Biochemist: The target is a bacterial phage-related protein, possibly just one domain of it, and the binder is a nanobody.

Target: MPRARRPLVWISRSKKVFDRFPDEVQVAMGRALVLVQEGAREIPSAKPLAQGILKGLGVVELIEDFDGDTYRTVYTAKIGSVVAILHAFKKKSTSGIATPQHEIRLIRDRYRAAVRLYSDKANRHRR

Starting nanobody: EVQLVESGGGVVQPGGSLRLSCVASRIFDDDDMYAWYRQTPGNQRDWLATILGKTVPDYADSVKGRFTVSRDNAKNTVYLQMNSLRPEDTALYYCRDSDDDYWGQGTLVTVSS

The two are predicted to dock like this:
């Protein structure tokens, strides 16, 4: 029996942005996301994102460098039975002290939307 | 470039109501997410409300129950209905395309007697 793989769900425009990443980035991040879907404990390119109002939400960013740019895909596996992709973006190589509050709010807004759509309470008759 | 244009601001007495509009130059679809923020002088923009696609709204505690976000995809417009307005709601109100870093110019709401 194949192991159950948690479905990926793409919140808001996150898939549209991800689809515009270079093919090499999409492949690398796709491999990492499969590991997340399978419940792997360690994902090599993943780092927690716990700044401000994201603290304690289990939000993680995948980071891939390609051709002088850094690409990021932000996800959480803490909502119901899904892996929710909350944000995808290209970041120029800068020393940014903190992620701008507006970006943190965007990720939080999409996290809350994902909870409303995919929490176990939203899945009727699961027991 | 995506443009966002807010309108509907004005002067209103405490307890009054206003409806803000935000028209986007990009065609809406079900995976679009828009938000309302407000800003007072010397402060960062405060998040107020967000709406995703098919009416998945969310609100800051400070406005929950008084403000309602909605959208009309046919008009590429997001609305913020503000009821029971208070003097502390006086601010410049901004619409944001949540996927891209685009903001409108803001529309001013003044709540005073």
């Amino acid at each position: 029996m194949p192991r159950a793989r948690r479905p990926l769900v793409w919140i808001s425009r996150s898939k549209k942005v991800f689809d515009r990443f270079p093919d090499e980035v999409q492949v690398a991040m796709g491999r990492a996301l499969v590991l997340v879907q399978e419940g792997a404990r360690e994902i090599p390119s993943a780092k927690p994102l716990a700044q401000g109002i994201l603290k304690g939400l289990g939000v993680v960013e995948l980071i891939e460098d390609f051709d002088g740019d850094t690409y990021r895909t932000v996800y959480t596996a803490k909502i119901g039975s899904v892996v929710a992709i909350l944000h995808a973006f290209k970041k120029k190589s800068t020393s940014g002290i903190a992620t701008p509050q507006h970006e943190i709010r965007l990720i939080r807004d999409r996290y809350r939307a994902a909870v409303r759509l995919y929490s176990d309470k939203a899945n009727r008759h699961r027991r | 470039e995506v443009q966002l244009v807010e309108s509907g601001g004005g002067v209103v007495q405490p307890g009054g109501s206003l409806r803000l509009s935000c028209v986007a130059s990009r065609i809406f679809d079900d995976d679009d997410m828009y938000a309302w923020y407000r800003q007072t002088p010397g402060n960062q923009r405060d998040w107020l409300a967000t709406i995703l696609g098919k009416t998945v709204p969310d609100y800051a505690d400070s406005v929950k129950g008084r403000f309602t976000v909605s959208r009309d995809n046919a008009k590429n417009t997001v609305y913020l209905q503000m009821n029971s307005l208070r003097p502390e709601d006086t601010a410049l109100y901004y619409c944001r395309d949540s996927d891209d870093d685009y903001w409108g110019q803001g529309t001013l709401v003044t709540v005073s007697s």

Where does it sit?

Structural biologist: Against an arginine-rich target helix, from Q101 to L117, and a nearby target loop carrying S12 and R13. Numbering runs sequentially along each chain, with no antibody scheme. All structures and binding outcomes here are computed, and none is backed by experiment.

Biochemist: Each candidate is compared with the best design so far, the parent. What happens with V56S, P57K and D101E?

Structural biologist: In CDR2, V56 rests on the target's R116 and L117, and P57 makes a backbone hydrogen bond to R116. D101 in CDR3 has no stable partner. The candidate is predicted to bind worse, with no reliable pose. Lost packing or a lysine near arginines could be responsible.

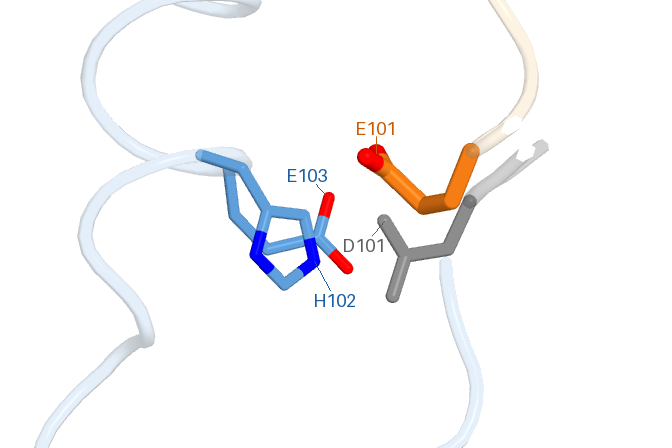
D101E near target H102 and E103, with the old side chain gray, the new one orange and target residues blue. The close-ups each come from a single predicted structure, whose polar contacts are dashed; the text follows the consensus of the predictions, so the two can differ.

Biochemist: And Y34R by itself?

Structural biologist: Y34 in CDR1 only grazes the target's R13. With arginine there, the nanobody is predicted to bind worse and cannot be placed confidently. Repulsion from R13 is plausible, as is losing a ring that supports the loop.

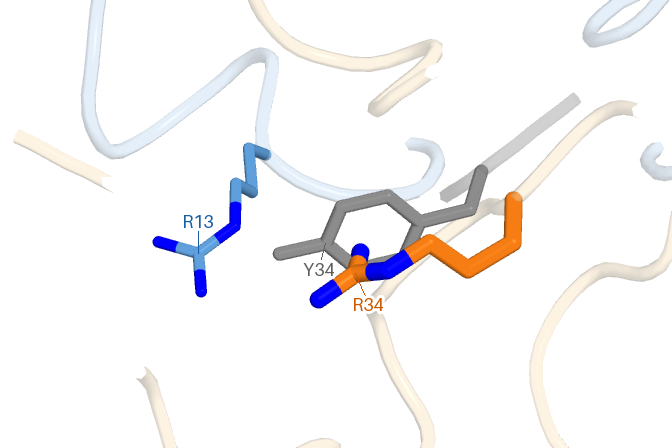
Y34R beside target R13.

Biochemist: What about Y34H with D97E and D101G?

Structural biologist: Y34 brushes target R13, D97 in CDR3 forms a salt bridge with it, and D101 is free. This combination is predicted to bind worse. Its pose is uncertain, so contacts cannot identify the cause.

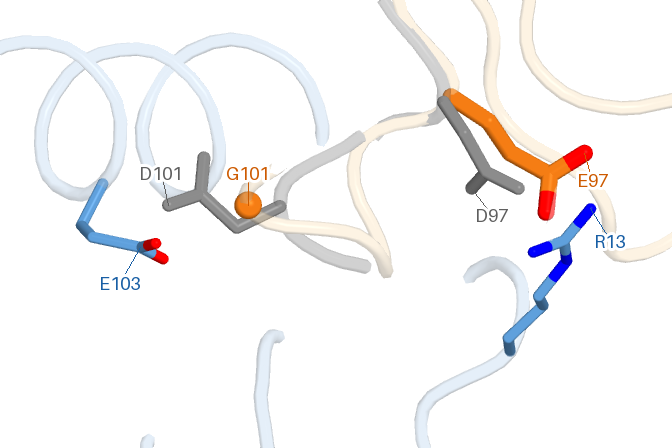
D101G and D97E with target R13 and E103, in an overlay of the designs.

Biochemist: Suppose D97E comes with D31Q and Y59G?

Structural biologist: Besides D97's bridge to target R13, this affects D31 in CDR1, which hydrogen-bonds through backbone with target S12 and R13 and pairs with K16. Y59 skims target R112. Predicted binding is worse, without a dependable pose. Glycine might loosen CDR2, but no mutation is isolated.

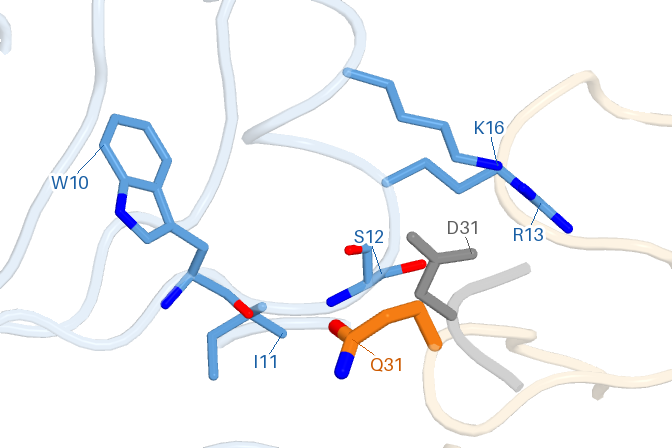
D31Q near target S12, R13 and K16.

Biochemist: How do D29E, D32E, L52F and D58E fare?

Structural biologist: The aspartates pair with target K16, R13 and R112 respectively, while L52 lies against S12. The set is predicted to bind worse, and no clear pose emerges. Charge is conserved, so the extra length or bulk may fit poorly.

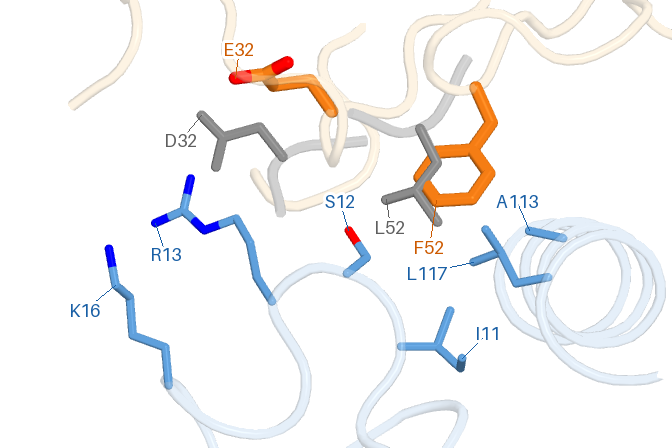
L52F and D32E near target S12, R13, K16 and L117.

Biochemist: And D31W, M33Y, D58Y and R96H?

Structural biologist: D31 holds the target's loop, M33 nestles against its S12, D109 and R110, and D58 bridges to its R112. R96 in CDR3 lightly touches target H102 and L106. Here the prediction is worse binding and an unresolved pose. The rings may crowd the interface while removing favorable negative charge.

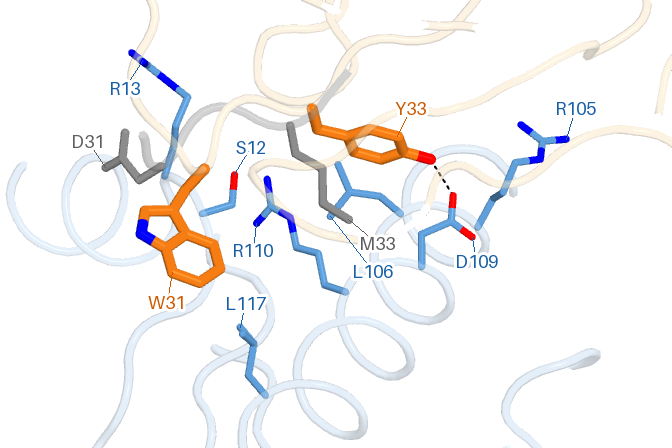
D31W and M33Y near target S12, R13, D109 and R110.

Biochemist: What does R96I do alone?

Structural biologist: It replaces that arginine at the fringe of target H102 and L106. The candidate is predicted to bind better and becomes the parent. I96 packs against target R105, which gains backbone hydrogen bonds from the binder's S98 and D100, and binder Y37 bonds to target D109. The binder's D58 lets go of R112, and its D99 loses a hydrogen bond to S12. In this pose, shedding a positive charge probably lets CDR3 approach R105.

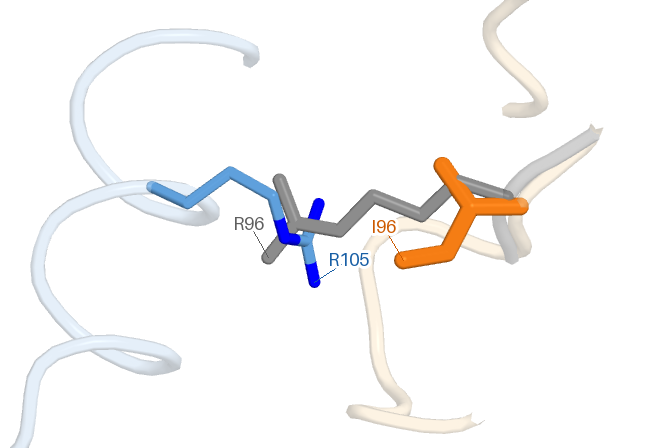
R96I beside target R105, in an overlay of the designs.

Biochemist: What about D101T on that parent?

Structural biologist: D101 now leans on target H102. The mutation is predicted to bind about as well, so the parent stays. T101 hydrogen-bonds to target R105 and D58 regains target R112, but the bonds from binder Y37 and D100 disappear. The changes seem to cancel.

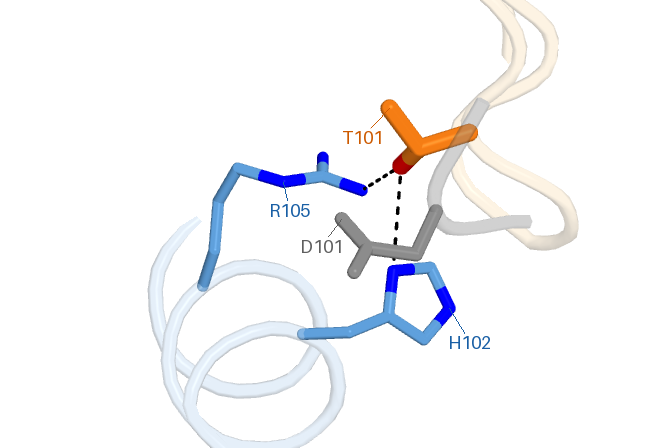
D101T with target H102 and R105.

Biochemist: And D29E alone?

Structural biologist: D29 in CDR1 forms a salt bridge with target K16. Predicted binding is essentially unchanged, and the parent is kept. E29 makes the same bridge, presumably because a flexible lysine accommodates either length.

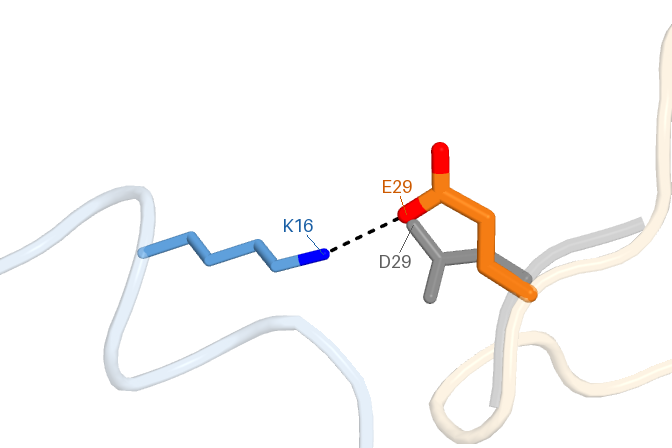
D29E beside target K16.

Biochemist: What comes of D31I, M33I, V56R and D100E?

Structural biologist: D31 contacts target S12, R13 and K16, M33 covers D109 and R110, V56 meets R116, and D100 has a backbone hydrogen bond to R105. Together the mutations are predicted to bind better, and all carry forward. I31 keeps S12 and R13, I33 packs against S12 and R110, and E100 retains the R105 bond. R56 gains a backbone bond to R116 despite their like charges. Binder L52 reaches target L117, while binder D29, D97 and position 31 lose their salt bridges. Better packing may outweigh those losses, though no single mutation can take credit.

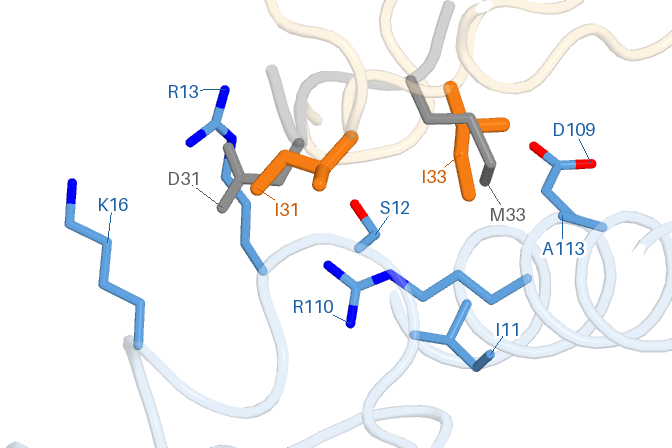
M33I and D31I near target S12, R13, K16 and R110.

Biochemist: What if S98H is added?

Structural biologist: S98 in CDR3 sits against target D109, hydrogen-bonding to it and, through backbone, to R105. Histidine is predicted to bind far worse, leaving no credible pose. A ring probably cannot fit where serine tucks against the helix.

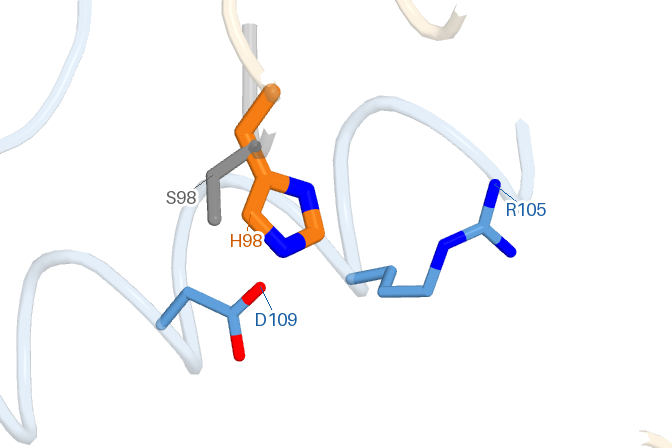
S98H with target R105 and D109.

Biochemist: And P57G, S98A and D99Q?

Structural biologist: P57 hardly reaches target R116, S98 holds R105 and D109, and D99 bridges to R13 and R110. This candidate is predicted to bind worse. It adopts a different pose, where G57 has no lasting contact, A98 and Q99 make backbone bonds to target R110, and Q99 bonds to S12. These may not repay the lost serine hydroxyl and salt bridges.

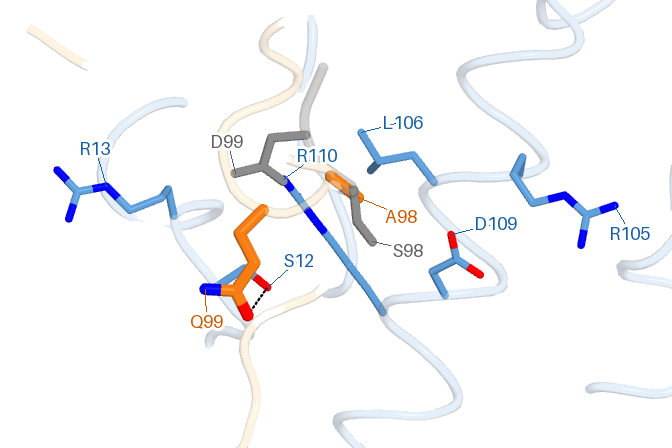
D99Q and S98A near target S12, R13, D109 and R110.

Biochemist: How does D32Y do?

Structural biologist: D32 in CDR1 is salt-bridged to target R13. The tyrosine version is predicted to bind much worse and has no trustworthy placement. Added bulk, loss of a bridge this pose uses, or both could explain it.

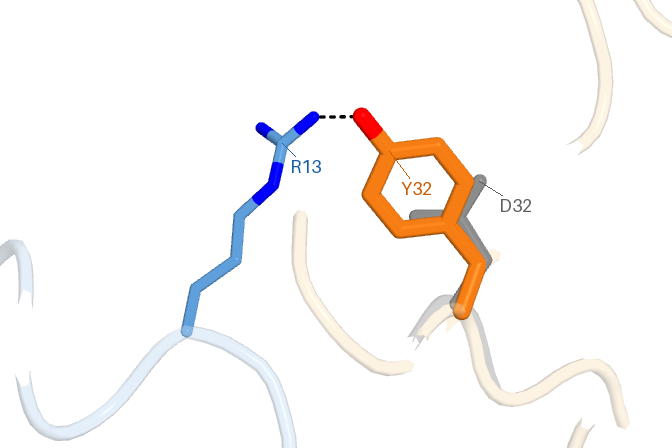
D32Y beside target R13.

Biochemist: What about F28I, I96R and S98H?

Structural biologist: F28 has no consistent target contact, I96 rests on target R105, and S98 engages R105 and D109. Binding is predicted to be far worse, with the pose undetermined. S98H did as much alone, so we learn little about its companions.

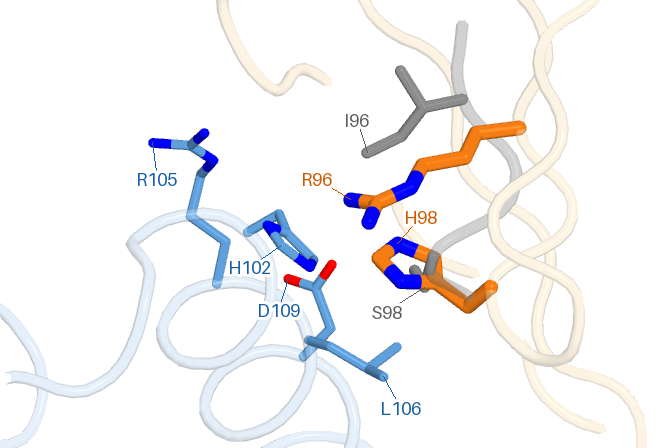
S98H and I96R near target H102, R105, L106 and D109.

Biochemist: And D101E without other mutations?

Structural biologist: D101 lies against target H102. The candidate is predicted to bind much like the parent, which stays. E101 keeps that contact, suggesting a tolerant position.

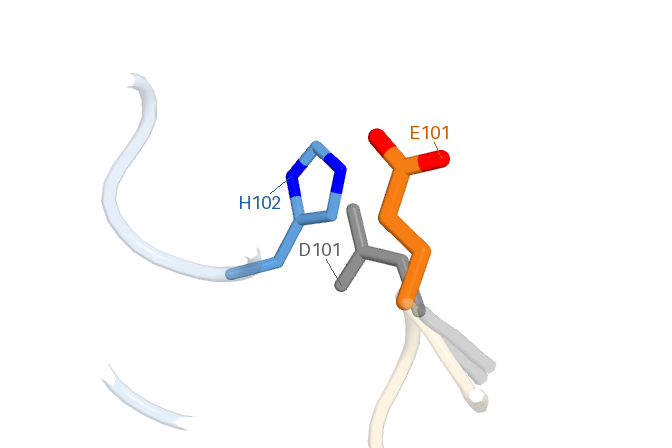
D101E beside target H102.

Biochemist: What happens with R26K, I31L, T55F and S98T?

Structural biologist: R26 sits near the like-charged target R13, I31 contacts S12 and R13, T55 touches L117, and S98 bonds to R105 and D109. The result is predicted to bind far worse, with no convincing pose. Threonine keeps a hydroxyl but may crowd position 98, although the other mutations could also be responsible.

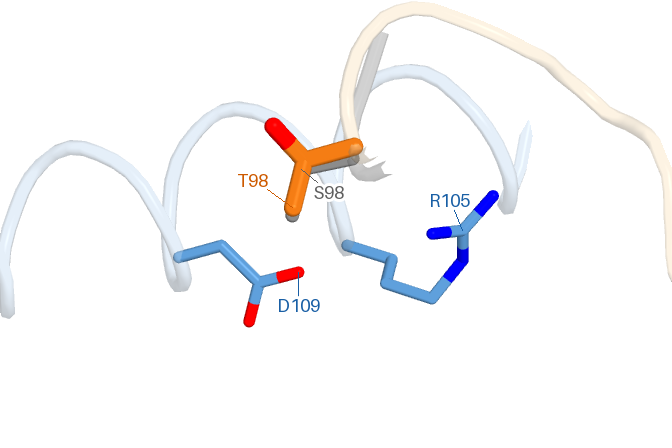
S98T with target R105 and D109.

Biochemist: And I33R, S98R and D99Y?

Structural biologist: I33 packs against target S12 and R110, S98 against D109, and D99 pairs with R13 and R110. Predicted binding is much worse, and the nanobody finds no settled position. Adding arginines and removing an acid likely creates repulsion on this positive surface, along with crowding.

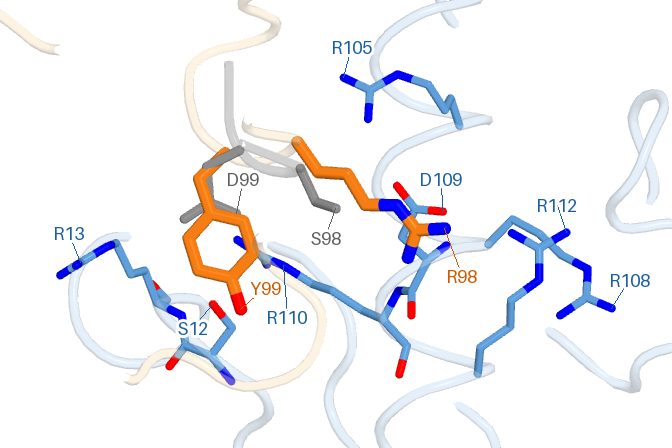
D99Y and S98R near target R13, R105, D109 and R110, in an overlay of the designs.

Biochemist: What about R56L, I96R and D99N?

Structural biologist: R56 has its backbone bond and charge conflict with target R116, I96 touches R105, and D99 bridges to R13 and R110. This set is predicted to bind better and becomes the parent. The pose shifts. L56 packs against R116, while R96 bridges to target E103, bonds to the H102 backbone and lies along L106. N99 hydrogen-bonds to target S12 and, through backbone, R110. Binder I31 moves from target S12 to L117, and binder R26 leaves R13. Less repulsion and an acidic partner for R96 may both help, but their effects cannot be separated.

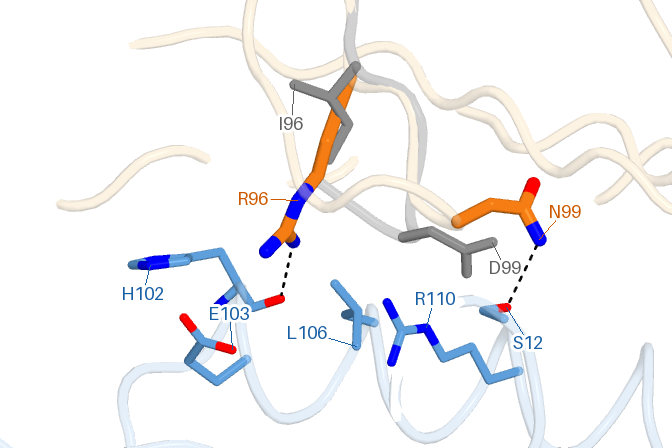
D99N and I96R near target S12, H102, E103, L106 and R110, in an overlay of the designs.

Biochemist: And D32S on this parent?

Structural biologist: After the shift, D32 has no regular target contact. The serine version is predicted to bind better and is kept. S32 has no partner either, so its own contacts don't explain the gain. Binder D30 and T55 pick up target R116, which L56 releases, and N99 stops packing against S12. CDR1 may simply settle differently.

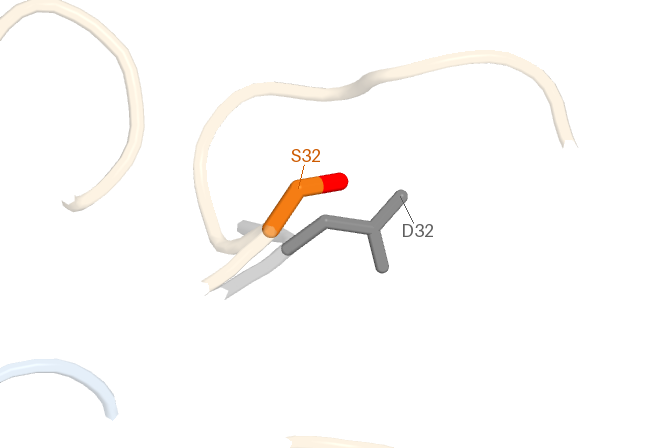
D32S, with no target residue close enough to draw.

Biochemist: Which design is best overall?

Structural biologist: That one. It is predicted to bind far better than the start, with a confidently modelled interface. It carries D31I, D32S, M33I, V56L, D99N and D100E, with arginine restored at 96.

Final nanobody: EVQLVESGGGVVQPGGSLRLSCVASRIFDDISIYAWYRQTPGNQRDWLATILGKTLPDYADSVKGRFTVSRDNAKNTVYLQMNSLRPEDTALYYCRDSNEDYWGQGTLVTVSS

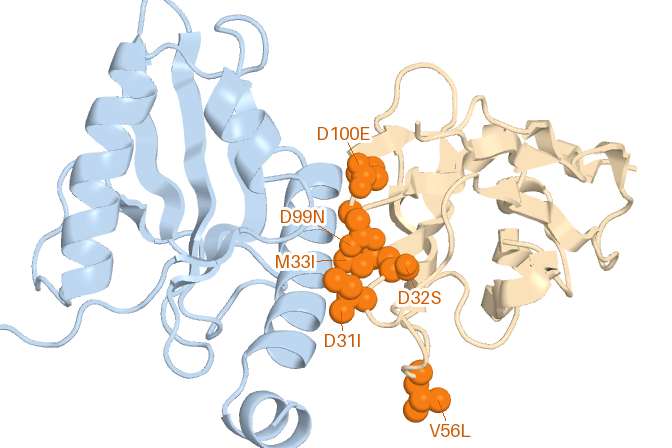
The final complex, with the target pale blue, the binder pale orange and side chains that differ from the start as orange spheres.

Biochemist: So what does this target want from a binder?

Structural biologist: The predictions favor nonpolar packing along its helix, with charges placed opposite specific partners. Binder I31 covers target L117, I33 covers D109 and R110, and L52 covers R112, A113 and R116. The framework's Y37 and W103 meet target H102, and its W47 meets R105. Binder acids D30, D58 and E100 pair with target R116, R105 and R13 respectively, while the binder's T50 and T55 hydrogen-bond to target D109 and R112.

In CDR3, the predictions favor a small serine at 98 and accept a neutral asparagine at 99, both making backbone bonds to target R110. Position 96 depends on the pose, suiting isoleucine beside target R105 or arginine when it reaches target E103. Positions 29 and 101 tolerate modest changes. They disfavor bulk at 98, tyrosine at 32 and arginine at 34, and they give no support to adding acids everywhere, since several aspartates are gone from the design with the best predicted binding.